A phenylalanine lies on a strand of bacterial methylmalonyl-CoA epimerase, with greasy side chains, histidines and charged residues for company. This mixed surface is our target, and the binder is a helical miniprotein of 78 residues. Every structure and outcome here reflects a prediction model's view of the interface, not a lab measurement.

Target sequence: MVNRINHVAVVVEDLDTALRFWRDALGLSLHKTEENPGENVNIAFLPVGESEIELLQPTDSDSGIGKYLAKKGQGLHHVCVEVDDIEAAMQRLVEHGIELINDTPRVRDEGTRYAFVHPKSAGGVLVELYQLP

Starting binder: SRYDATRREMLEEHEDMTRFFDRKFAAVAAAHGGDSEAAFEELDDDFELLASMLSLFFGDEFYRLAKEWLAEYRAAHQ

Here is the predicted structure of the unmutated complex.
């Protein structure tokens, strides 16, 4: 059902500072950075095997992600896992009494289907489910 | 009402989120009985945090609208 971790996302105050640990000290490669103005975040993508570390730098302290950083500090934002069949995975979670945030999968433009598990069942960690095209 | 108008905008842009928060509002109201102050304090904390986490995926317009919706829900229940 679950194949692998797709990515782990970490909120940081500053990408250059964070990259001193993740890239320079730990030795991960920086694949790319993206500026996402609609979400007010800059993202660095660092592959680790078939997975990625995503570093999230808020660009506006009044944005949602900026408020998250202010409330929780730097650290884990969410974990994304890949599943073979997202509807079956969601049904199984509901059968185990797990609260889902969305009832049906959303679909990204590139065809990835995704859904969110309420953080309360995972120790306060937001879990994202992906089914790749 | 303003609550209804804001909810309608949420439903149009983010149907799944609107249904999730409808269930959350109903559950919190039921769990606290006649103690609306305690219910709204719990709802406010949980809602704010969730909206801030989800804004990464749904954008800042979602975050702002979600906060307006909660504020209007609270005003409607006094």
């Amino acid at each position: 059902m679950v194949n692998r971790i797709n990515h782990v996302a970490v909120v940081v105050e500053d990408l250059d500072t964070a990259l001193r640990f993740w890239r320079d000290a730990l030795g991960l490669s920086l694949h790319k950075t993206e500026e996402n103005p609609g979400e007010n975040v800059n993202i660095a993508f660092l592959p680790v095997g078939e997975s990625e570390i995503e570093l999230l730098q808020p660009t506006d302290s009044d944005s949602g992600i900026g408020k998250y950083l202010a409330k929780k500090g730097q650290g884990l934002h969410h974990v994304c896992v890949e599943v073979d069949d997202i509807e079956a995975a969601m049904q199984r979670l509901v059968e185990h009494g797990i609260e889902l945030i969305n009832d049906t999968p959303r679909v990204r433009d590139e065809g990835t289907r995704y859904a969110f598990v309420h953080p309360k069942s995972a120790g306060g960690v937001l879990v994202e489910l992906y089914q790749l095209p | 009402s303003r609550y209804d108008a804001t909810r309608r905008e949420m439903l149009e842009e983010h149907e799944d989120m609107t249904r999730f928060f409808d269930r959350k509002f109903a559950a919190v109201a039921a769990a606290h009985g006649g103690d609306s102050e305690a219910a709204f304090e719990e709802l406010d904390d949980d809602f704010e945090l969730l909206a801030s986490m989800l804004s990464l995926f749904f954008g800042d317009e979602f975050y702002r609208l979600a906060k307006e919706w909660l504020a209007e829900y609270r005003a409607a229940h006094q």

Each variant mutates the baseline, meaning the best binder so far, and replaces it only by ranking higher.

Q: What happens to predicted binding with His14Glu+Phe58Glu?

A: It gets much weaker. On the binder's first helix, position 14 loses its hydrogen bond to target Arg106. On the second, position 58 trades packing against target Arg106 and Phe116 for a salt bridge to that arginine. This pair alone cannot tell us which change matters.

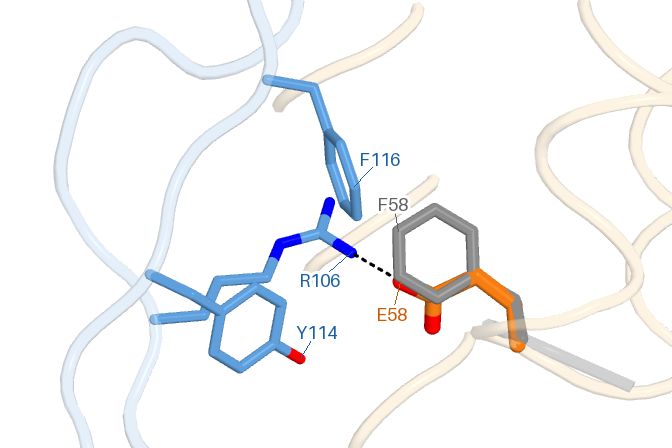
Phe58Glu beside target Arg106, Tyr114 and Phe116, with the old side chain gray, the new one orange and target residues blue. Here and below, any dashes link polar atoms that lie close in one sampled model; the text goes by what most predictions agree on, which may be fewer bonds.

Q: Is Phe58Glu alone predicted to be affinity-enhancing, affinity-reducing or neutral?

A: Neutral. The salt bridge to target Arg106 may offset the lost packing. That implicates His14Glu in the previous drop, at least alongside Phe58Glu, though the contacts don't say why: binder His14 loses its hydrogen bond here too.

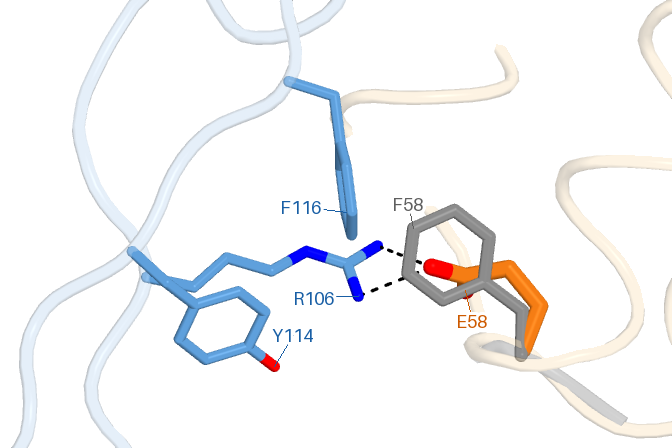
Phe58Glu with target Arg106, Tyr114 and Phe116.

Q: True or false: Phe57Gly+Gly59Ser and the baseline are predicted to bind about equally?

A: False; the variant fares far worse, and the model cannot place it reliably. Binder Phe57 normally nestles among target His77, His78, Phe116, Leu126 and Glu128, while binder Gly59, in a loop, only grazes target Gly38 and Glu39. Removing the ring plausibly empties a pocket, though serine could also strain the loop.

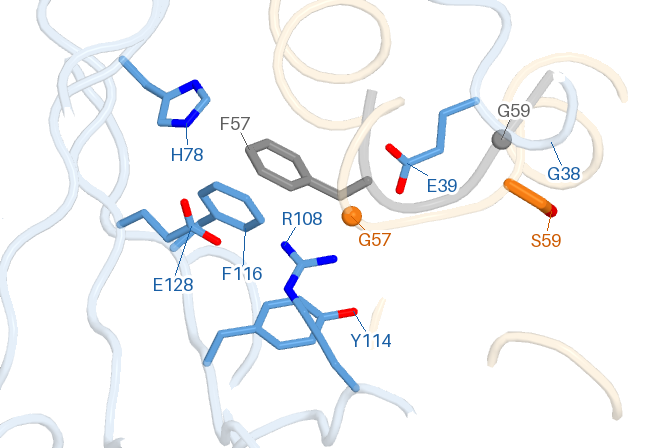
Phe57Gly+Gly59Ser near target Gly38, Glu39, His78, Phe116 and Glu128.

Q: Does Met17Leu+Asp60Gln make a better predicted binder?

A: No, it's about the same. Binder Met17 rests on target Ile101 and Asn102, whereas leucine makes only glancing contact. On the third helix, binder Gln60 loses aspartate's hydrogen bond to target Asn40 but keeps those to the backbone of target Gly38 and Gly64, which may be enough.

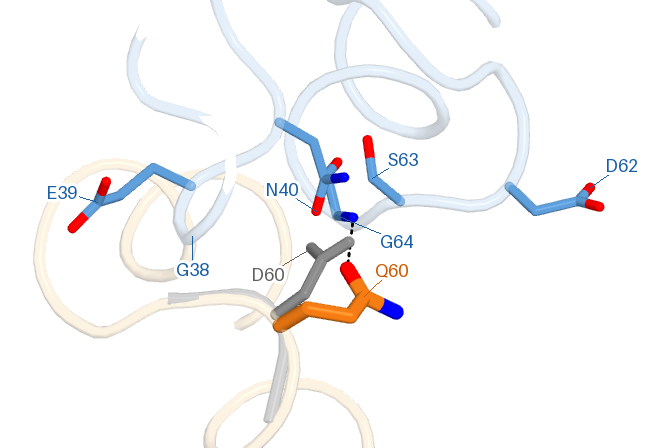
Asp60Gln near target Gly38, Asn40, Ser63 and Gly64.

Q: After Leu50Val+Phe57Trp, does modelled binding go down?

A: No, it stays level. Tryptophan keeps phenylalanine's packing partners and adds a hydrogen bond to target Glu128, so the pocket appears to accept a larger aromatic ring. Binder position 50 meanwhile moves from target His118 and Pro119 to Ile101.

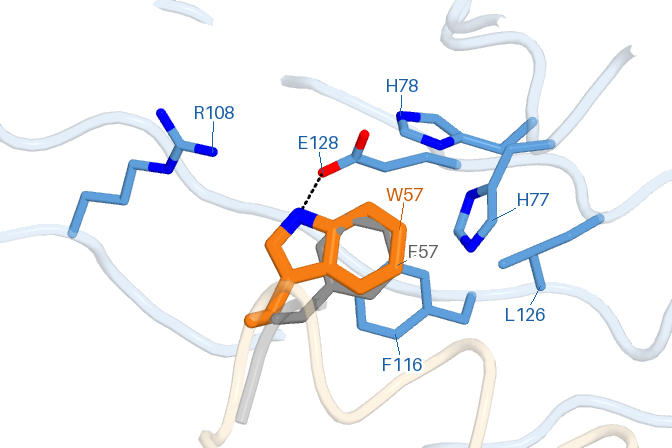
Phe57Trp among target His77, His78, Phe116, Leu126 and Glu128.

Q: What happens to computed binding if we go with Arg23Ser+Phe58Gln?

A: It gets weaker. Binder position 23, on the first helix, gives up its salt bridge to target Asp103. Binder Gln58 hardly reaches target Arg106, offering neither a ring to pack nor a charge to pair. Either loss could contribute.

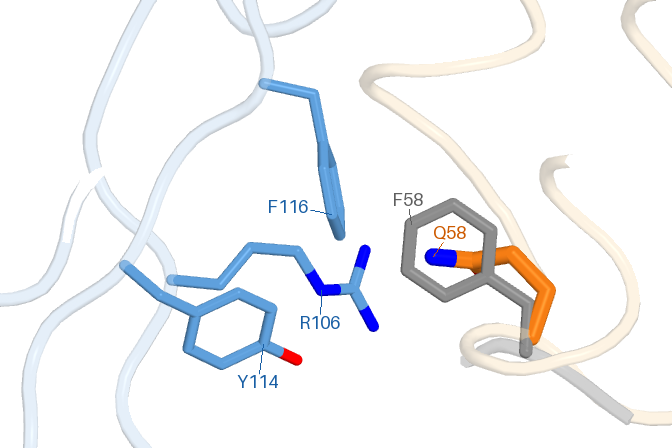
Phe58Gln beside target Arg106, Tyr114 and Phe116.

Q: How should we classify Leu54Lys+Gly59Ala: enhancing, reducing or neutral for predicted affinity?

A: Strongly reducing, with no dependable pose to inspect. Binder Leu54 sits against target Ile101 and Phe116, where burying a charge would probably be costly. But both variants replacing binder Gly59 have now fared badly, so the loop may need glycine's flexibility.

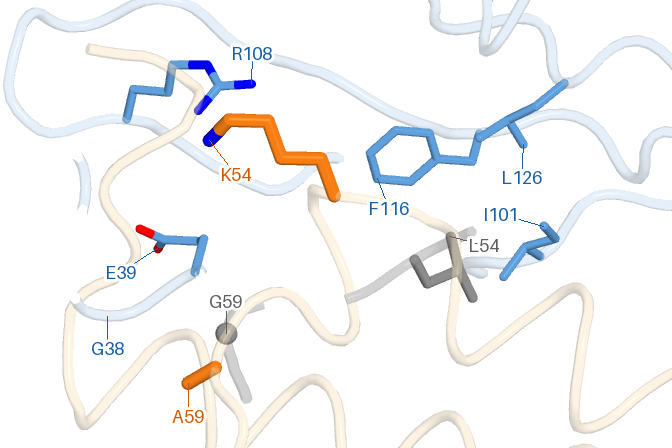
Leu54Lys+Gly59Ala laid onto the earlier design's pose, near target Gly38, Glu39, Ile101, Phe116 and Leu126.

Q: Leu50Thr and the baseline should bind about equally in the model. True or false?

A: False; the variant is predicted to bind better and becomes the baseline. Leucine on the binder's second helix packs against target His118 and Pro119, whereas threonine hydrogen-bonds to that histidine. A small hydroxyl-bearing side chain may better suit this partly polar edge.

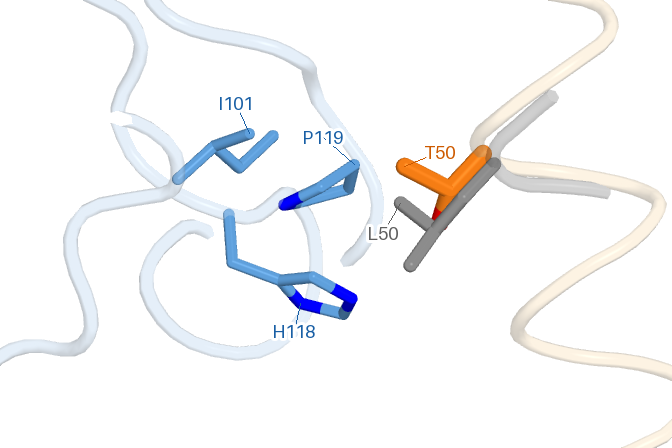
Leu50Thr beside target Ile101, His118 and Pro119.

Q: Does Phe20Gly+Asp46Leu improve expected binding?

A: Yes, and both mutations carry forward. The binder's first helix loses a ring that touched target Glu99, Leu100, Ile101 and His118. On its second helix, position 46 swaps a hydrogen bond to target His118 for packing on His118 and Lys120. Far along the chain, binder Arg2 gains salt bridges to target Glu52 and Glu54, so the benefit may be indirect.

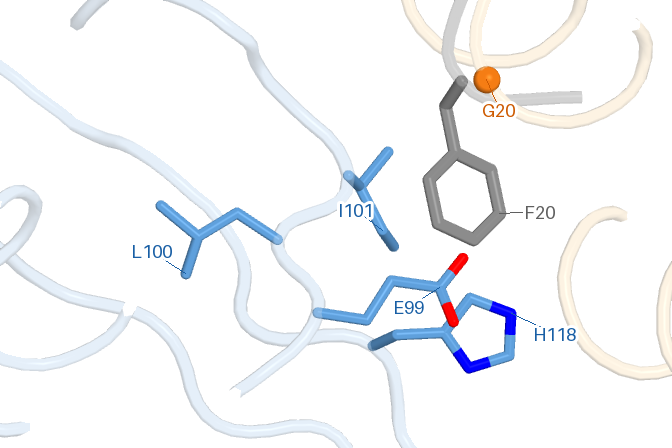
Phe20Gly with target Glu99, Leu100, Ile101 and His118.

Q: Does predicted binding fall after Met17Val+Leu46Asn?

A: Yes, sharply. Valine only brushes target Ile101, just as methionine does in this baseline, while asparagine loses leucine's hold on target His118 and Lys120. That lost contact may matter, as may valine's poor fit in helices.

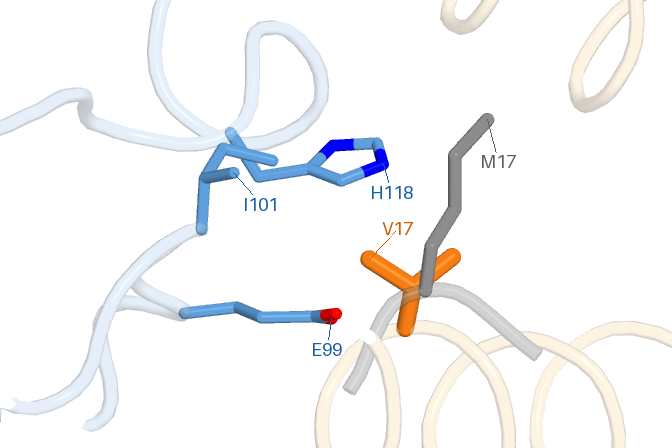
Met17Val near target Glu99, Ile101 and His118, with the old binder laid onto the new pose.

Q: What does Tyr3Arg+Arg8Met do to modelled binding?

A: It weakens it greatly. Tyr3, in the binder's opening loop, hydrogen-bonds to target His7, Glu54 and His78 and leans on Ile43; arginine merely skims target Glu39. Methionine at binder position 8 also cannot keep the salt bridge to target Asp109. Two likely anchors disappear together.

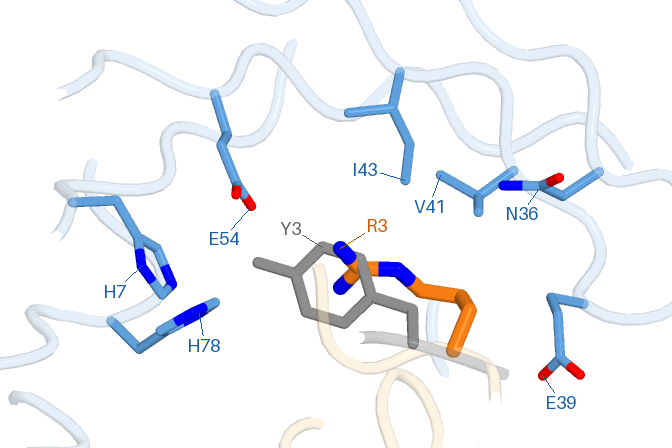
Tyr3Arg among target His7, Glu39, Ile43, Glu54 and His78.

Q: Is Leu46Phe+Leu56Ser computed to enhance affinity, reduce it or leave it alone?

A: To reduce it. Binder Phe46 keeps leucine's partners, target His118 and Lys120. Binder Leu56, on the second helix, packs against the target's Val41, Leu56 and His77, while serine touches target Ile65 instead. The contacts alone cannot divide the blame.

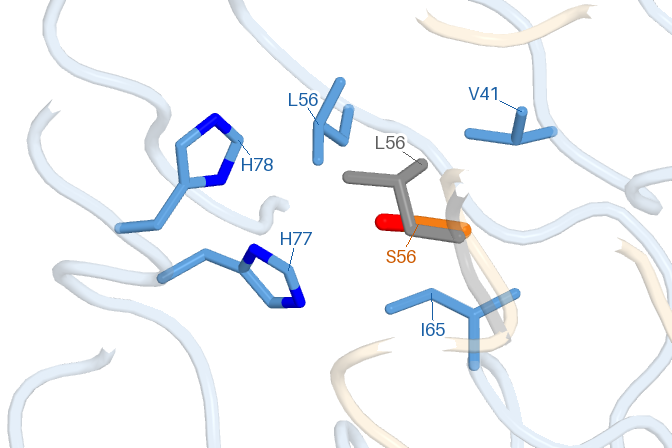
Leu56Ser near the target's Val41, Leu56, Ile65 and His77.

Q: True or false: Tyr3Trp roughly matches the baseline in predicted affinity?

A: False; it ranks far worse. Tryptophan still touches target Ile43 but loses the hydrogen bonds to target His7, Glu54 and His78. This single mutation suggests that an aromatic ring is not enough, and that the polar cluster suits tyrosine's size and hydroxyl.

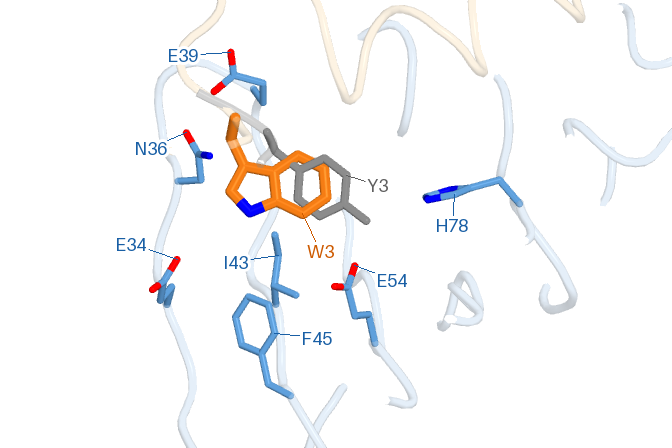
Tyr3Trp among target Ile43, Phe45, Glu54 and His78.

Q: Does Leu46Phe on its own make a better predicted binder?

A: No, a much worse one. The ring still meets target His118 and Lys120, but binder Arg2 loses its contacts with target His7, Glu52 and Glu54. Extra bulk may disturb how the binder sits. Why the drop is milder alongside Leu56Ser remains unclear.

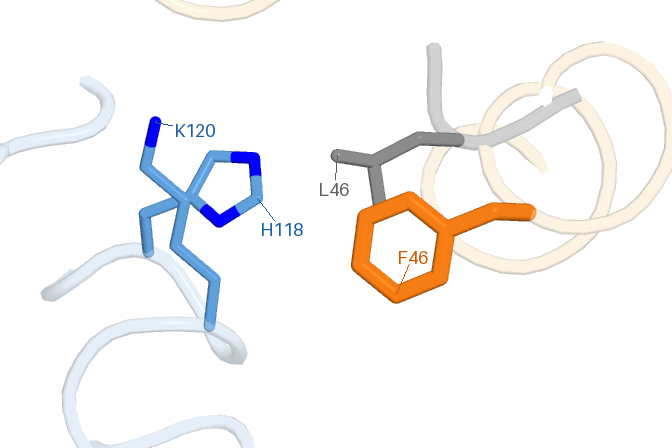
Leu46Phe beside target His118 and Lys120.

Q: After Lys24His+Met53Ile, does computed binding go down?

A: Yes, a long way. Binder position 24 exchanges its salt bridge to target Glu99 for a hydrogen bond and packing with target His118. At binder position 53, isoleucine keeps touching target His77 and Leu126 and adds His78, but loses Tyr68, Pro119 and the backbone hydrogen bond to His77. Methionine's flexible reach may matter, though its effect isn't isolated.

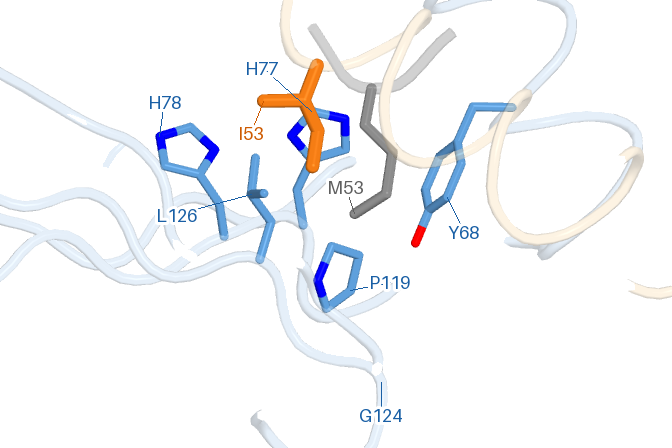
Met53Ile among target Tyr68, His77, His78, Pro119 and Leu126.

Q: What happens to expected binding with Ser52His+Phe57His?

A: It gets far weaker, and the pose shifts. Binder Ser52 fits against target Gly64 and Tyr68; the larger histidine meets target Ile65, Tyr68 and His77. Binder His57 gives up phenylalanine's pocket packing, hydrogen-bonding to target Arg108 and Glu128 and resting on Tyr114 and Tyr130. The new polar contacts apparently cannot replace the original fit.

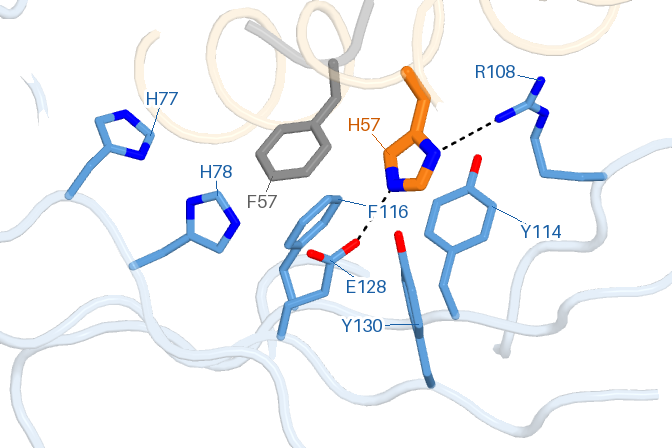
Phe57His with target Arg108, Tyr114, Phe116, Glu128 and Tyr130.

Q: Would the model class Met17Phe+Leu46Asp as affinity-enhancing, affinity-reducing or neutral?

A: Affinity-enhancing in the prediction, so this becomes the baseline. Binder Phe17 packs against target Ile101, which methionine scarcely reached. Binder position 46 returns to aspartate, trading leucine's packing for a hydrogen bond to target His118. Either the fuller hydrophobic contact or the restored bond could help.

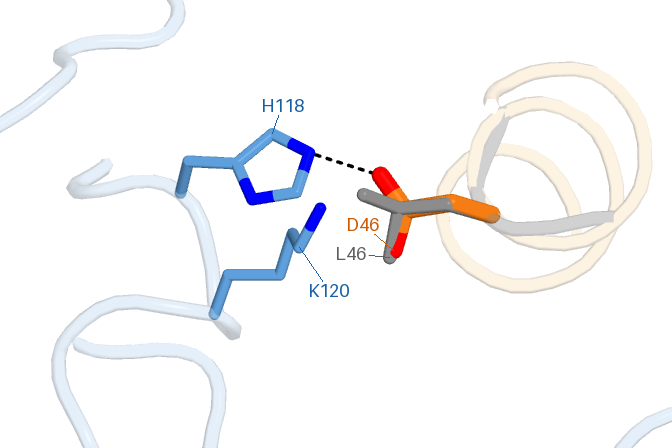
Leu46Asp beside target His118 and Lys120.

Q: Asp46Glu and the baseline are predicted to bind about equally. True or false?

A: True, so aspartate stays. The longer glutamate replaces the hydrogen bond to target His118 with packing on that ring and a salt bridge to target Lys120, apparently an even trade.

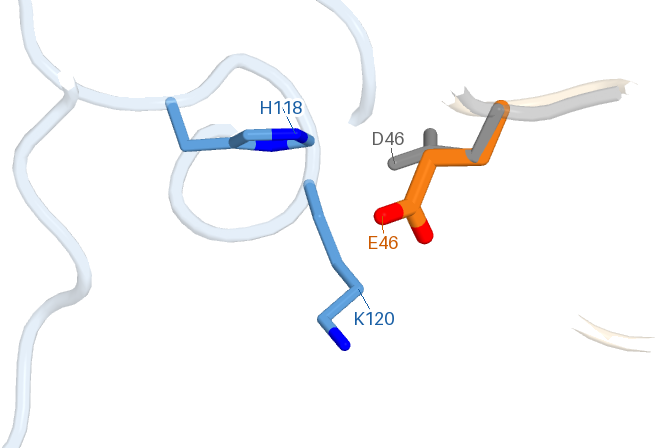
Asp46Glu beside target His118 and Lys120.

Q: Does Arg8Asp+Asp16Asn strengthen modelled binding?

A: No, it weakens it. Reversing the charge at binder position 8 removes the salt bridge to target Asp109. Neutralizing binder position 16 costs a salt bridge to target Arg106 and a hydrogen bond to Asn102. Binder Glu12 and Glu13 pair with that arginine instead, seemingly without making up the difference.

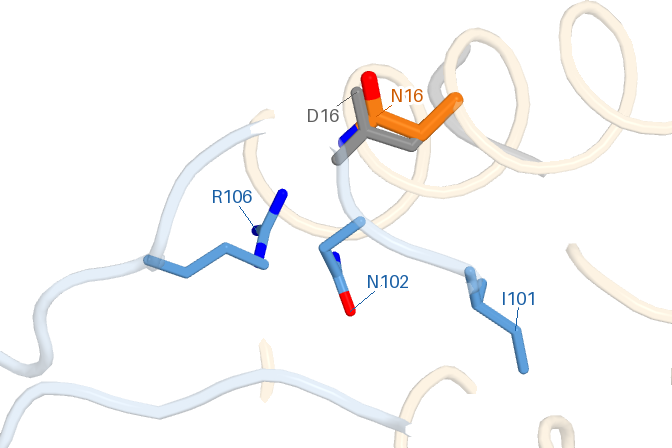
Asp16Asn near target Ile101, Asn102 and Arg106.

The best design overall is the starting binder with Met17Phe+Phe20Gly+Leu50Thr. It ranks far above the start, with a confidently predicted interface.

Final binder: SRYDATRREMLEEHEDFTRGFDRKFAAVAAAHGGDSEAAFEELDDDFELTASMLSLFFGDEFYRLAKEWLAEYRAAHQ

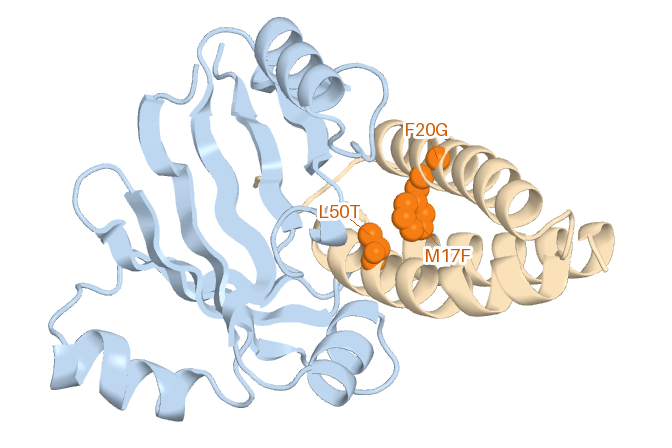
The whole final complex, with the target pale blue, the binder pale orange and side chains that differ from the start as orange spheres.

So what does this target want? The predictions favor a hydrophobic face on the binder's second helix: Met53 reaching target Tyr68 and Pro119, Leu54 against target Ile101 and Phe116, Leu56 against target Val41, and a large aromatic at 57 beside target His78 and Leu126. Much of that evidence comes from paired mutations. Near target His118, they favor threonine at binder position 50, although it ends up packing on target Pro119 without its earlier hydrogen bond, and accept either acidic residue at binder position 46. Binder position 58 tolerates phenylalanine or glutamate.

Elsewhere, the favored binder puts Tyr3 into the target's histidine and glutamate cluster, with its Arg2 alongside. Its first helix combines Phe17 and Gly20 with matched charges: Arg8, Asp16, Arg23 and Lys24 face target Asp109, Arg106, Asp103 and Glu99, respectively.

The clearest things to avoid in the binder are tryptophan at 3 and phenylalanine at 46. With less certainty about individual causes, the predictions also discourage glutamate at 14, replacing Gly59, breaking those charge pairs, and putting tiny or charged residues in the middle of the hydrophobic face.